The starting design was a helical minibinder of 89 residues, set against ribosomal protein L7Ae from Bacillota.

Target sequence: MQDRILALLGIAARAGKIVSGGFSAEEAVRSRKARLVIIAKDAKNNTIKKFTDKCSFYKIPVCFYGSKDTLGHAVGREDRACVAVTDRGLAESIERLFEDLGKGGCDGNENQ

Starting binder: SLYKELKARKALRAEIESVIKELLKDAQDKYPKITDDIIEDIEMEAIDKMEKIEKKYASSISKKTYESIANEFAKRFQAELEELKKKSQ

Backbone model:
């Protein structure tokens, strides 16, 4: 069974629409290039808190999914605690998949 | 003035360069093997230091110019961290 979220992340990566790595992803959030941030469920607590706080401030949806290993593999990299999707359409498609999985895997700007 | 902004941009670049070099050197000195967990910690520390630098230059450099310079260094820092991990293996 193929993971649809990881598959879409891979498509986004091949299209040049992924920023990965904690420092680069945070810059993408601050510059408003990030449209969606995905945090690995095994990310460190400091990483989770920092991105949750920043994404809330910049009103960028944040979702928890996979592991550092599976996120890294999906985007063609080694372990990644977080990835940022920079394309609006791809971000919206991924958010819809999270909604389909269950009630709000993502915190974010749905109420905007 | 343009002259003052150009001097501030040079100072900003020098300060970012210094922070990046210090973080990489401290990690290399402290850890015989650089793991992804260590890289995650280094990245979070870098974010904290960059926030302080941004505040320091906020009155001298526009936010747009700061973000452009910071993005340039972010790409380089990511590559240097990957190289540091590779060399420690």
């Amino acid at each position: 069974m193929q993971d649809r979220i990881l598959a879409l992340l891979g498509i986004a990566a091949r299209a040049g629409k992924i920023v990965s790595g904690g420092f680069s992803a945070e810059e993408a959030v601050r510059s408003r290039k990030a449209r969606l941030v995905i945090i690995a469920k095994d990310a460190k607590n400091n990483t989770i808190k920092k991105f949750t706080d920043k994404c809330s401030f910049y009103k960028i949806p944040v979702c928890f999914y996979g592991s550092k290993d599976t996120l890294g593999h999906a985007v063609g990299r080694e372990d990644r605690a977080c990835v940022a999707v920079t394309d609006r359409g791809l971000a919206e498609s991924i958010e819809r998949l999270f909604e389909d999985l269950g009630k709000g895997g993502c915190d974010g700007n749905e109420n905007q | 003035s343009l002259y003052k902004e150009l001097k501030a941009r040079k100072a900003l670049r020098a300060e970012i360069e210094s922070v990046i070099k210090e973080l990489l050197k401290d990690a290399q000195d402290k850890y015989p093997k650089i793991t992804d967990d260590i890289i995650e910690d280094i990245e979070m520390e870098a974010i904290d230091k960059m926030e302080k630098i941004e505040k320091k230059y906020a009155s001298s450099i526009s936010k747009k110019t700061y973000e452009s310079i910071a993005n340039e260094f972010a790409k380089r820092f990511q590559a240097e961290l990957e190289e540091l991990k590779k060399k420690s293996q």

All structures here were computed, and effects on binding were inferred from those models rather than measured.

The binder lay against the target with its second and third helices. Binder Ala46, Ile47, Met50, Ala74 and Phe77 gathered around target Phe23, while acidic side chains on helix 2 met target Lys44, Lys50 and Lys68. Each step edited the baseline, the best binder up to that point.

## Step 1: positions 46, 54 and 77

Serine went in place of Ala46, alanine in place of Glu54 and leucine in place of Phe77. Ala46 and Phe77 had rested on target Phe23, and Glu54 had paired with target Arg30. Together the edits weakened predicted binding. Ser46 only grazed the ring and the other two made no lasting contact, so a looser enclosure of target Phe23 may have contributed.

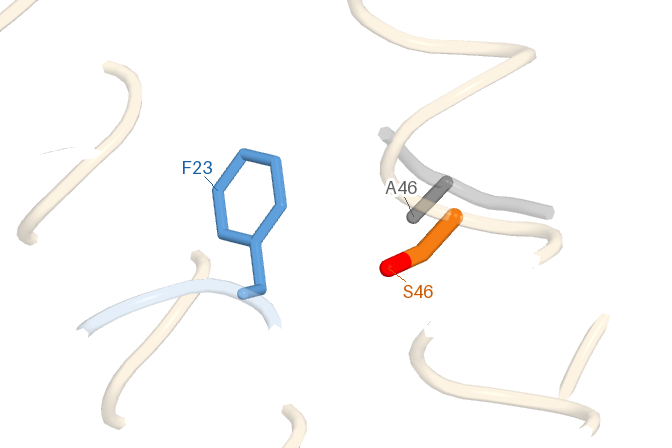
Serine in place of Ala46 beside target Phe23, with the old side chain gray, the new one orange and the target blue. The close-ups each come from a single predicted structure, whose polar contacts are dashed; the text goes by what most predictions agree on, which may be fewer bonds.

## Step 2: positions 44, 46 and 54

Helix 2 received glutamate in place of Met44, phenylalanine in place of Ala46 and glutamine in place of Glu54. Met44 had lain against target Gly22, Thr47 and Lys50, Ala46 against target Phe23, and Glu54 beside target Arg30. The set appeared to impair predicted binding severely. No reliable pose emerged, leaving buried charge at 44 and crowding at 46 as possibilities only.

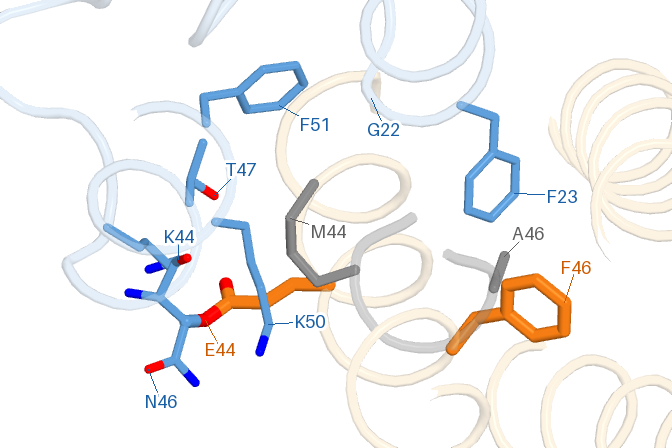
Glutamate in place of Met44 and phenylalanine in place of Ala46, with target Gly22, Phe23, Thr47 and Lys50.

## Step 3: position 40

The edit was threonine in place of Glu40. This glutamate had hydrogen-bonded to target Thr47 and the Lys44 backbone, touched target Ala81 and formed a salt bridge with target Lys68. Modelled in complex, the variant seemed a weaker binder. Thr40 merely brushed target Thr47, probably lacking both the reach and the charge for that network.

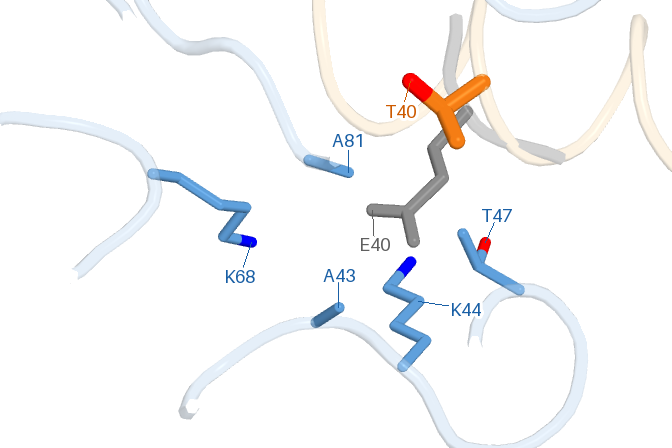
Threonine in place of Glu40, with target Lys44, Thr47 and Lys68.

## Step 4: positions 54, 71 and 74

Arginine went in place of Glu54, alanine in place of Asn71 and glycine in place of Ala74. The old residues had contacted target Arg30, Glu27 and Phe23, respectively. Against the baseline, the variant ranked higher for predicted binding, and all three edits were kept. Arg54 lay against target Arg30 despite their like charges, while Ala71 and Gly74 hardly reached the target. These contacts did not explain the gain, and no single edit could be credited.

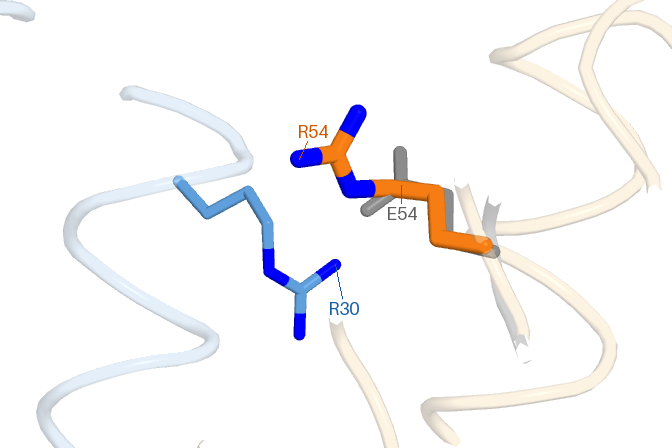
Arginine in place of Glu54, beside target Arg30.

## Step 5: position 40

Next came arginine in place of Glu40, the partner of target Lys44, Thr47 and Lys68. Predicted affinity fell sharply. The model found no trustworthy placement, plausibly because a long, positive side chain suited a site flanked by lysines poorly.

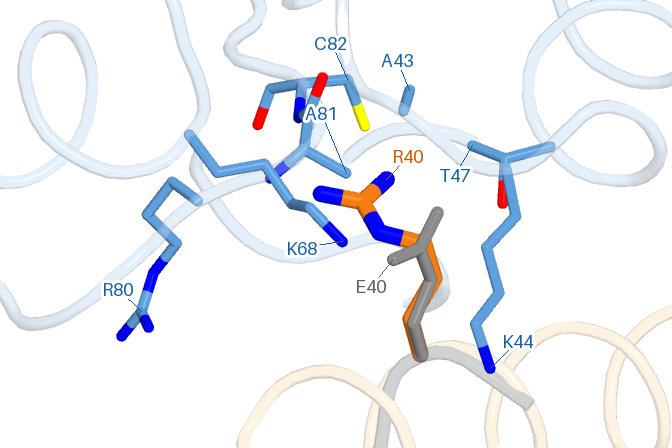
Arginine in place of Glu40, laid onto the earlier design's pose, with target Lys44, Thr47 and Lys68.

## Step 6: positions 40, 63 and 67

Threonine in place of Glu40 was combined with leucine in place of both Lys63 and Glu67. Glu40 had held its polar network, while on helix 3 Lys63 had bonded to the backbone of target Arg30 and Glu67 had paired with its charge. The combination greatly weakened predicted binding. Thr40 touched only target Thr47, Leu63 lost contact, and Leu67 leaned on target Arg30 and Ser31. The drop exceeded that with threonine alone, suggesting that the polar links from helix 3 mattered too.

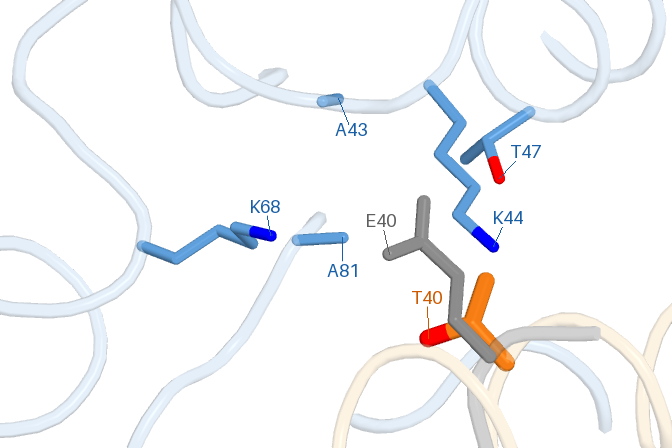
Threonine in place of Glu40, with target Lys44, Thr47, Lys68 and Ala81.

## Step 7: positions 40, 43 and 71

Glutamine went in place of both Glu40 and Glu43, and lysine in place of Ala71. Glu40 had bridged to target Lys68, Glu43 had bonded to the target Gly22 backbone, and Ala71 had skimmed target Glu27. The edits appeared to impair modelled binding badly. The glutamines kept hydrogen bonds to target Thr47 and Gly22, but the salt bridge vanished and Lys71 sat near target Lys33. Lost attraction and added repulsion may both have counted.

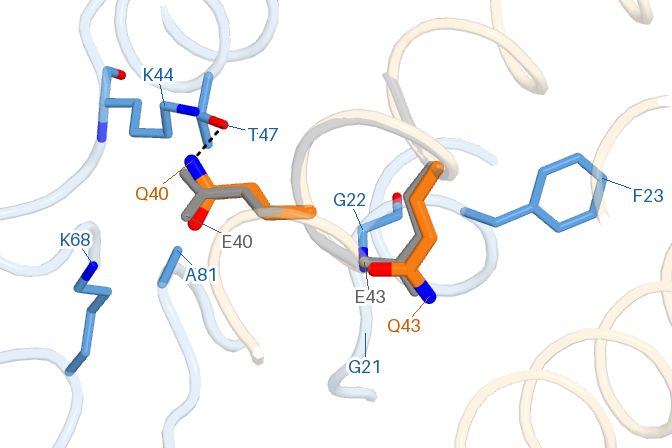
Glutamine in place of Glu40 and Glu43, with target Gly22, Thr47 and Lys68.

## Step 8: position 48

The edit was tryptophan in place of Asp48, which had formed a salt bridge with target Lys50. In the modelled complex, this seemed a weaker binder. Trp48 found no steady partner, so a charge pair had apparently been given up for unused bulk.

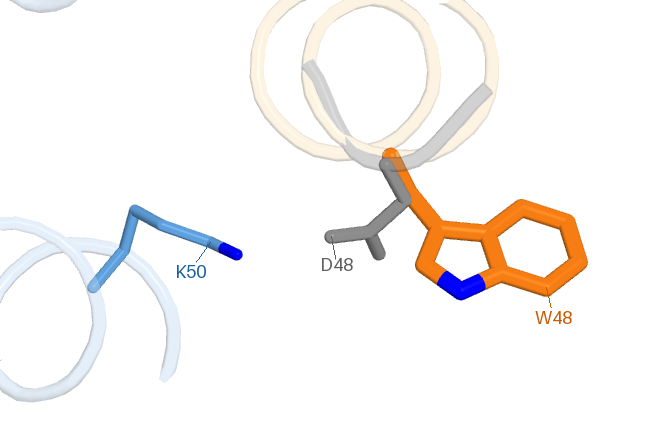
Tryptophan in place of Asp48, beside target Lys50.

## Step 9: positions 43, 67 and 78

Aspartate went in place of Glu43, lysine in place of Glu67 and methionine in place of Gln78. Glu43 had met target Gly22 and Phe23, Glu67 had paired with target Arg30, and Gln78 had hydrogen-bonded to target Ser20 and Ser24. The variant ranked below the baseline for predicted binding. Asp43 still bonded to the target backbone, but Lys67 and Met78 simply rested on target Glu27 and Gly21. Their lost polar links were a plausible cause.

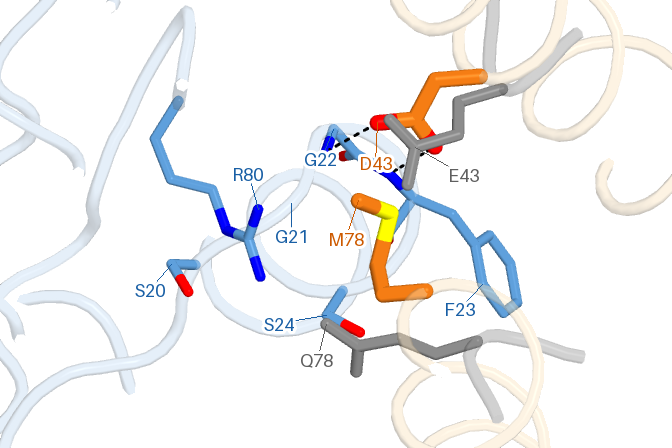
Aspartate in place of Glu43 and methionine in place of Gln78, with target Ser20, Gly21, Gly22, Phe23 and Ser24.

## Step 10: position 40

Isoleucine was tried in place of Glu40, with its bonds to target Lys44, Thr47 and Lys68. Computed affinity worsened greatly. Ile40 nestled against target Thr47 and Phe51, but nonpolar contact seemed a poor substitute for hydrogen bonds and a salt bridge.

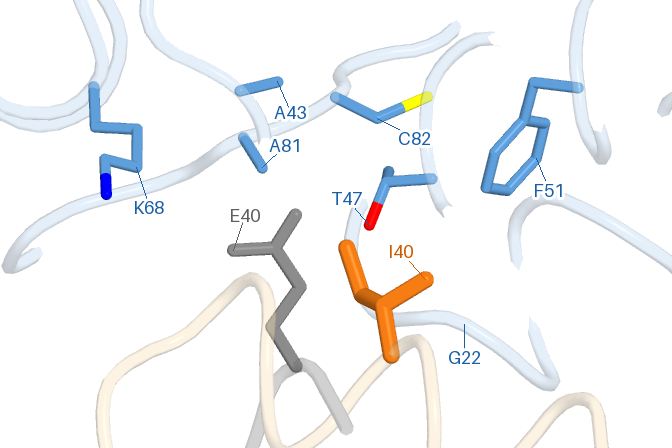
Isoleucine in place of Glu40, with target Thr47, Phe51 and Lys68.

## Step 11: position 70

Helix 3 received valine in place of Ala70, which had made no consistent target contact. This strengthened predicted binding and was carried forward. Val70 reached target Phe23 and Glu27, its two extra methyl groups probably filling space beside the ring.

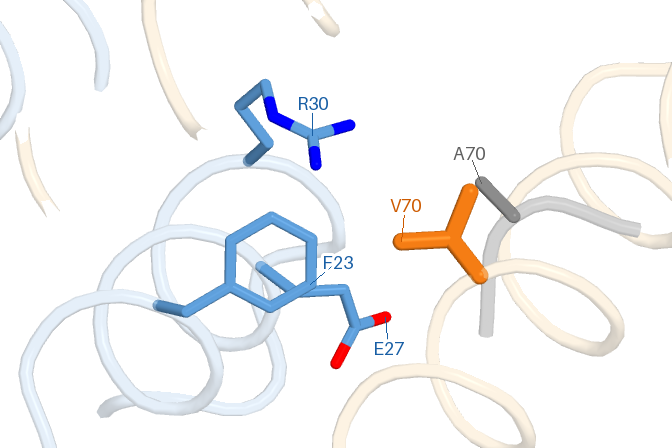
Valine in place of Ala70, with target Phe23, Glu27 and Arg30.

## Step 12: positions 36 and 80

Threonine went in place of Asp36 and aspartate in place of Glu80. Asp36 had pressed against the like-charged target Asp79, while Glu80 had no regular partner. The pair appeared to improve predicted binding and joined the baseline. Thr36 hydrogen-bonded to target Asp79 and touched target Lys68, whereas Asp80 stayed out of contact. Trading repulsion for a hydrogen bond was the likelier explanation, though neither edit was tested alone.

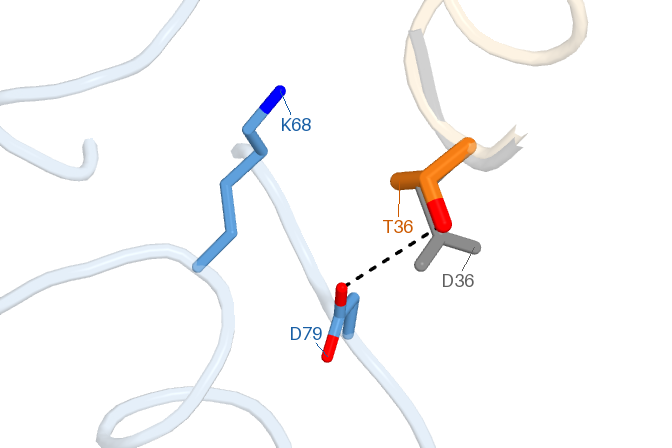
Threonine in place of Asp36, with target Lys68 and Asp79.

## Step 13: position 40

The edit was phenylalanine in place of Glu40, still linked to target Lys44, Thr47 and Lys68. The modelled variant seemed a far weaker binder. The pose shifted, with Phe40 against target Gly22, Asn45, Ile48, Phe51 and Cys82, and binder Asp41 lost its salt bridge to target Lys44. The ring apparently fitted only at the expense of the polar network.

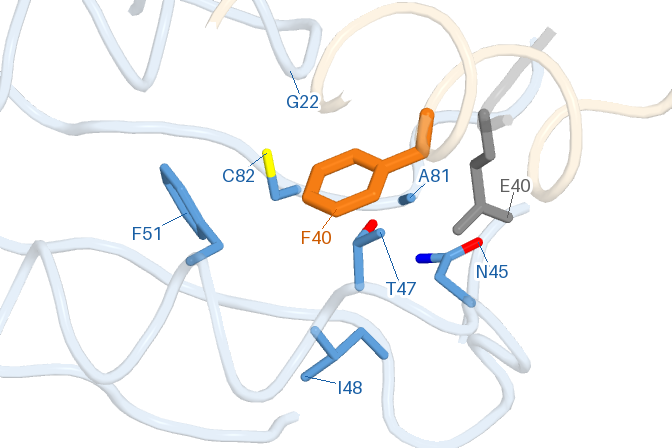
Phenylalanine in place of Glu40, with target Gly22, Asn45, Ile48, Phe51 and Cys82.

## Step 14: position 43

Alanine went in place of Glu43, which had hydrogen-bonded to the backbone of target Gly22 and Phe23. Predicted binding ranked lower than the baseline's. Ala43 touched both residues without bonding to them, and binder Glu40 lost its bonds to target Lys44 and Thr47. Glu43 may therefore have helped position its neighbor too.

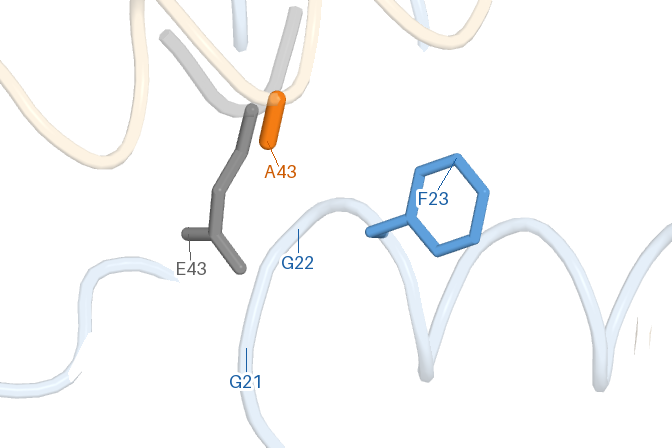
Alanine in place of Glu43, with target Gly21, Gly22 and Phe23.

## Step 15: positions 44, 50 and 82

Phenylalanine went in place of Met44, leucine in place of Met50 and glutamine in place of Glu82. Met44 had covered target Gly22, Thr47 and Lys50, Met50 had touched target Phe23, and Glu82 had paired with target Arg80. Expected affinity dropped steeply. Leu50 kept its contact, but Phe44 lay against target Asn46 and Lys50, away from Gly22 and Thr47, and Gln82 made no salt bridge. Poorer fit and lost charge may have shared the blame.

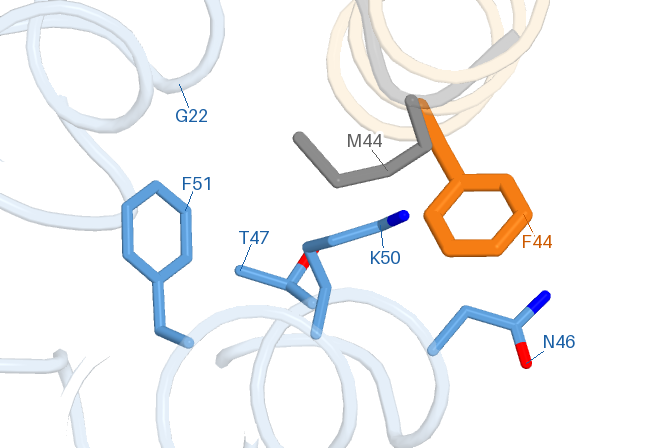
Phenylalanine in place of Met44, with target Gly22, Asn46, Thr47 and Lys50.

## Step 16: position 67

The edit was arginine in place of Glu67, which had sat near target Glu27 and Ser31 and paired with target Arg30. It weakened predicted binding. Arg67 touched only target Ser31, and binder Lys63 lost its backbone bond. Attraction to target Arg30 seemingly outweighed the glutamate's repulsion from target Glu27.

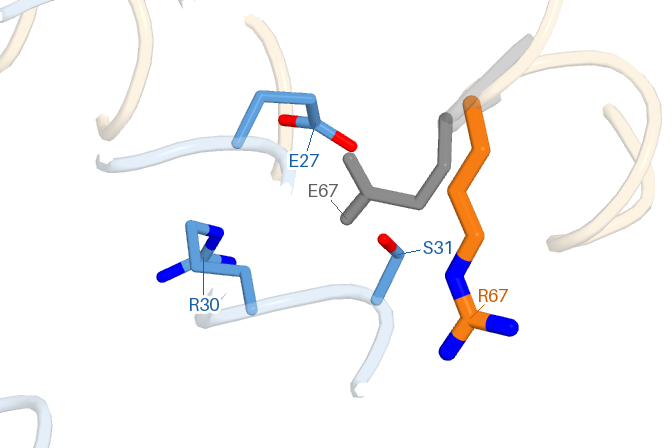
Arginine in place of Glu67, with target Glu27, Arg30 and Ser31.

## Step 17: positions 43, 46 and 78

Histidine went in place of Glu43, tryptophan in place of Ala46 and methionine in place of Gln78. Glu43 had bonded to target Gly22 and Phe23, Ala46 had touched that ring, and Gln78 had bonded to target Ser20 and Arg80. The set appeared to impair predicted binding drastically. With no dependable pose, crowding and lost hydrogen bonds remained conjectures.

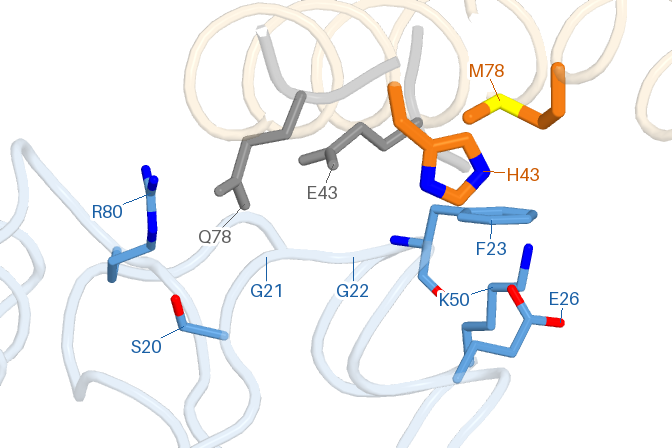
Histidine in place of Glu43 and methionine in place of Gln78, with target Ser20, Gly22, Phe23 and Arg80.

## The resulting design

The best design came from step 12 and carried Thr36, Arg54, Val70, Ala71, Gly74 and Asp80. Its predicted binding ranked far above the start, with a confidently modelled interface.

Final binder: SLYKELKARKALRAEIESVIKELLKDAQDKYPKITTDIIEDIEMEAIDKMEKIRKKYASSISKKTYESIVAEFGKRFQADLEELKKKSQ

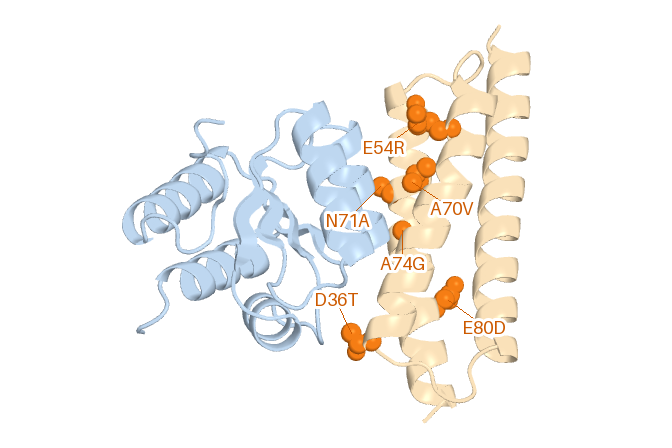
The final complex, with the target pale blue, the binder pale orange and the changed side chains as orange spheres.

The predictions favored a nonpolar cradle for target Phe23, made of binder Ala46, Ile47, Met50, Val70 and Phe77, with flexible Met44 alongside. Around it they favored acids: above all Glu40 for target Lys44, Thr47 and Lys68, then Glu43 for the target backbone, Asp48 for target Lys50 and Glu67 for target Arg30. Neutral, hydrogen-bonding Thr36 appeared to suit target Asp79.

They disfavored every replacement tried for Glu40, removal of the acid at 43 or 48, and a positive charge at 67. Aromatic bulk at 44 or 46 and the loss of Gln78 or Glu82 also looked unfavorable, though these were seen only alongside other edits.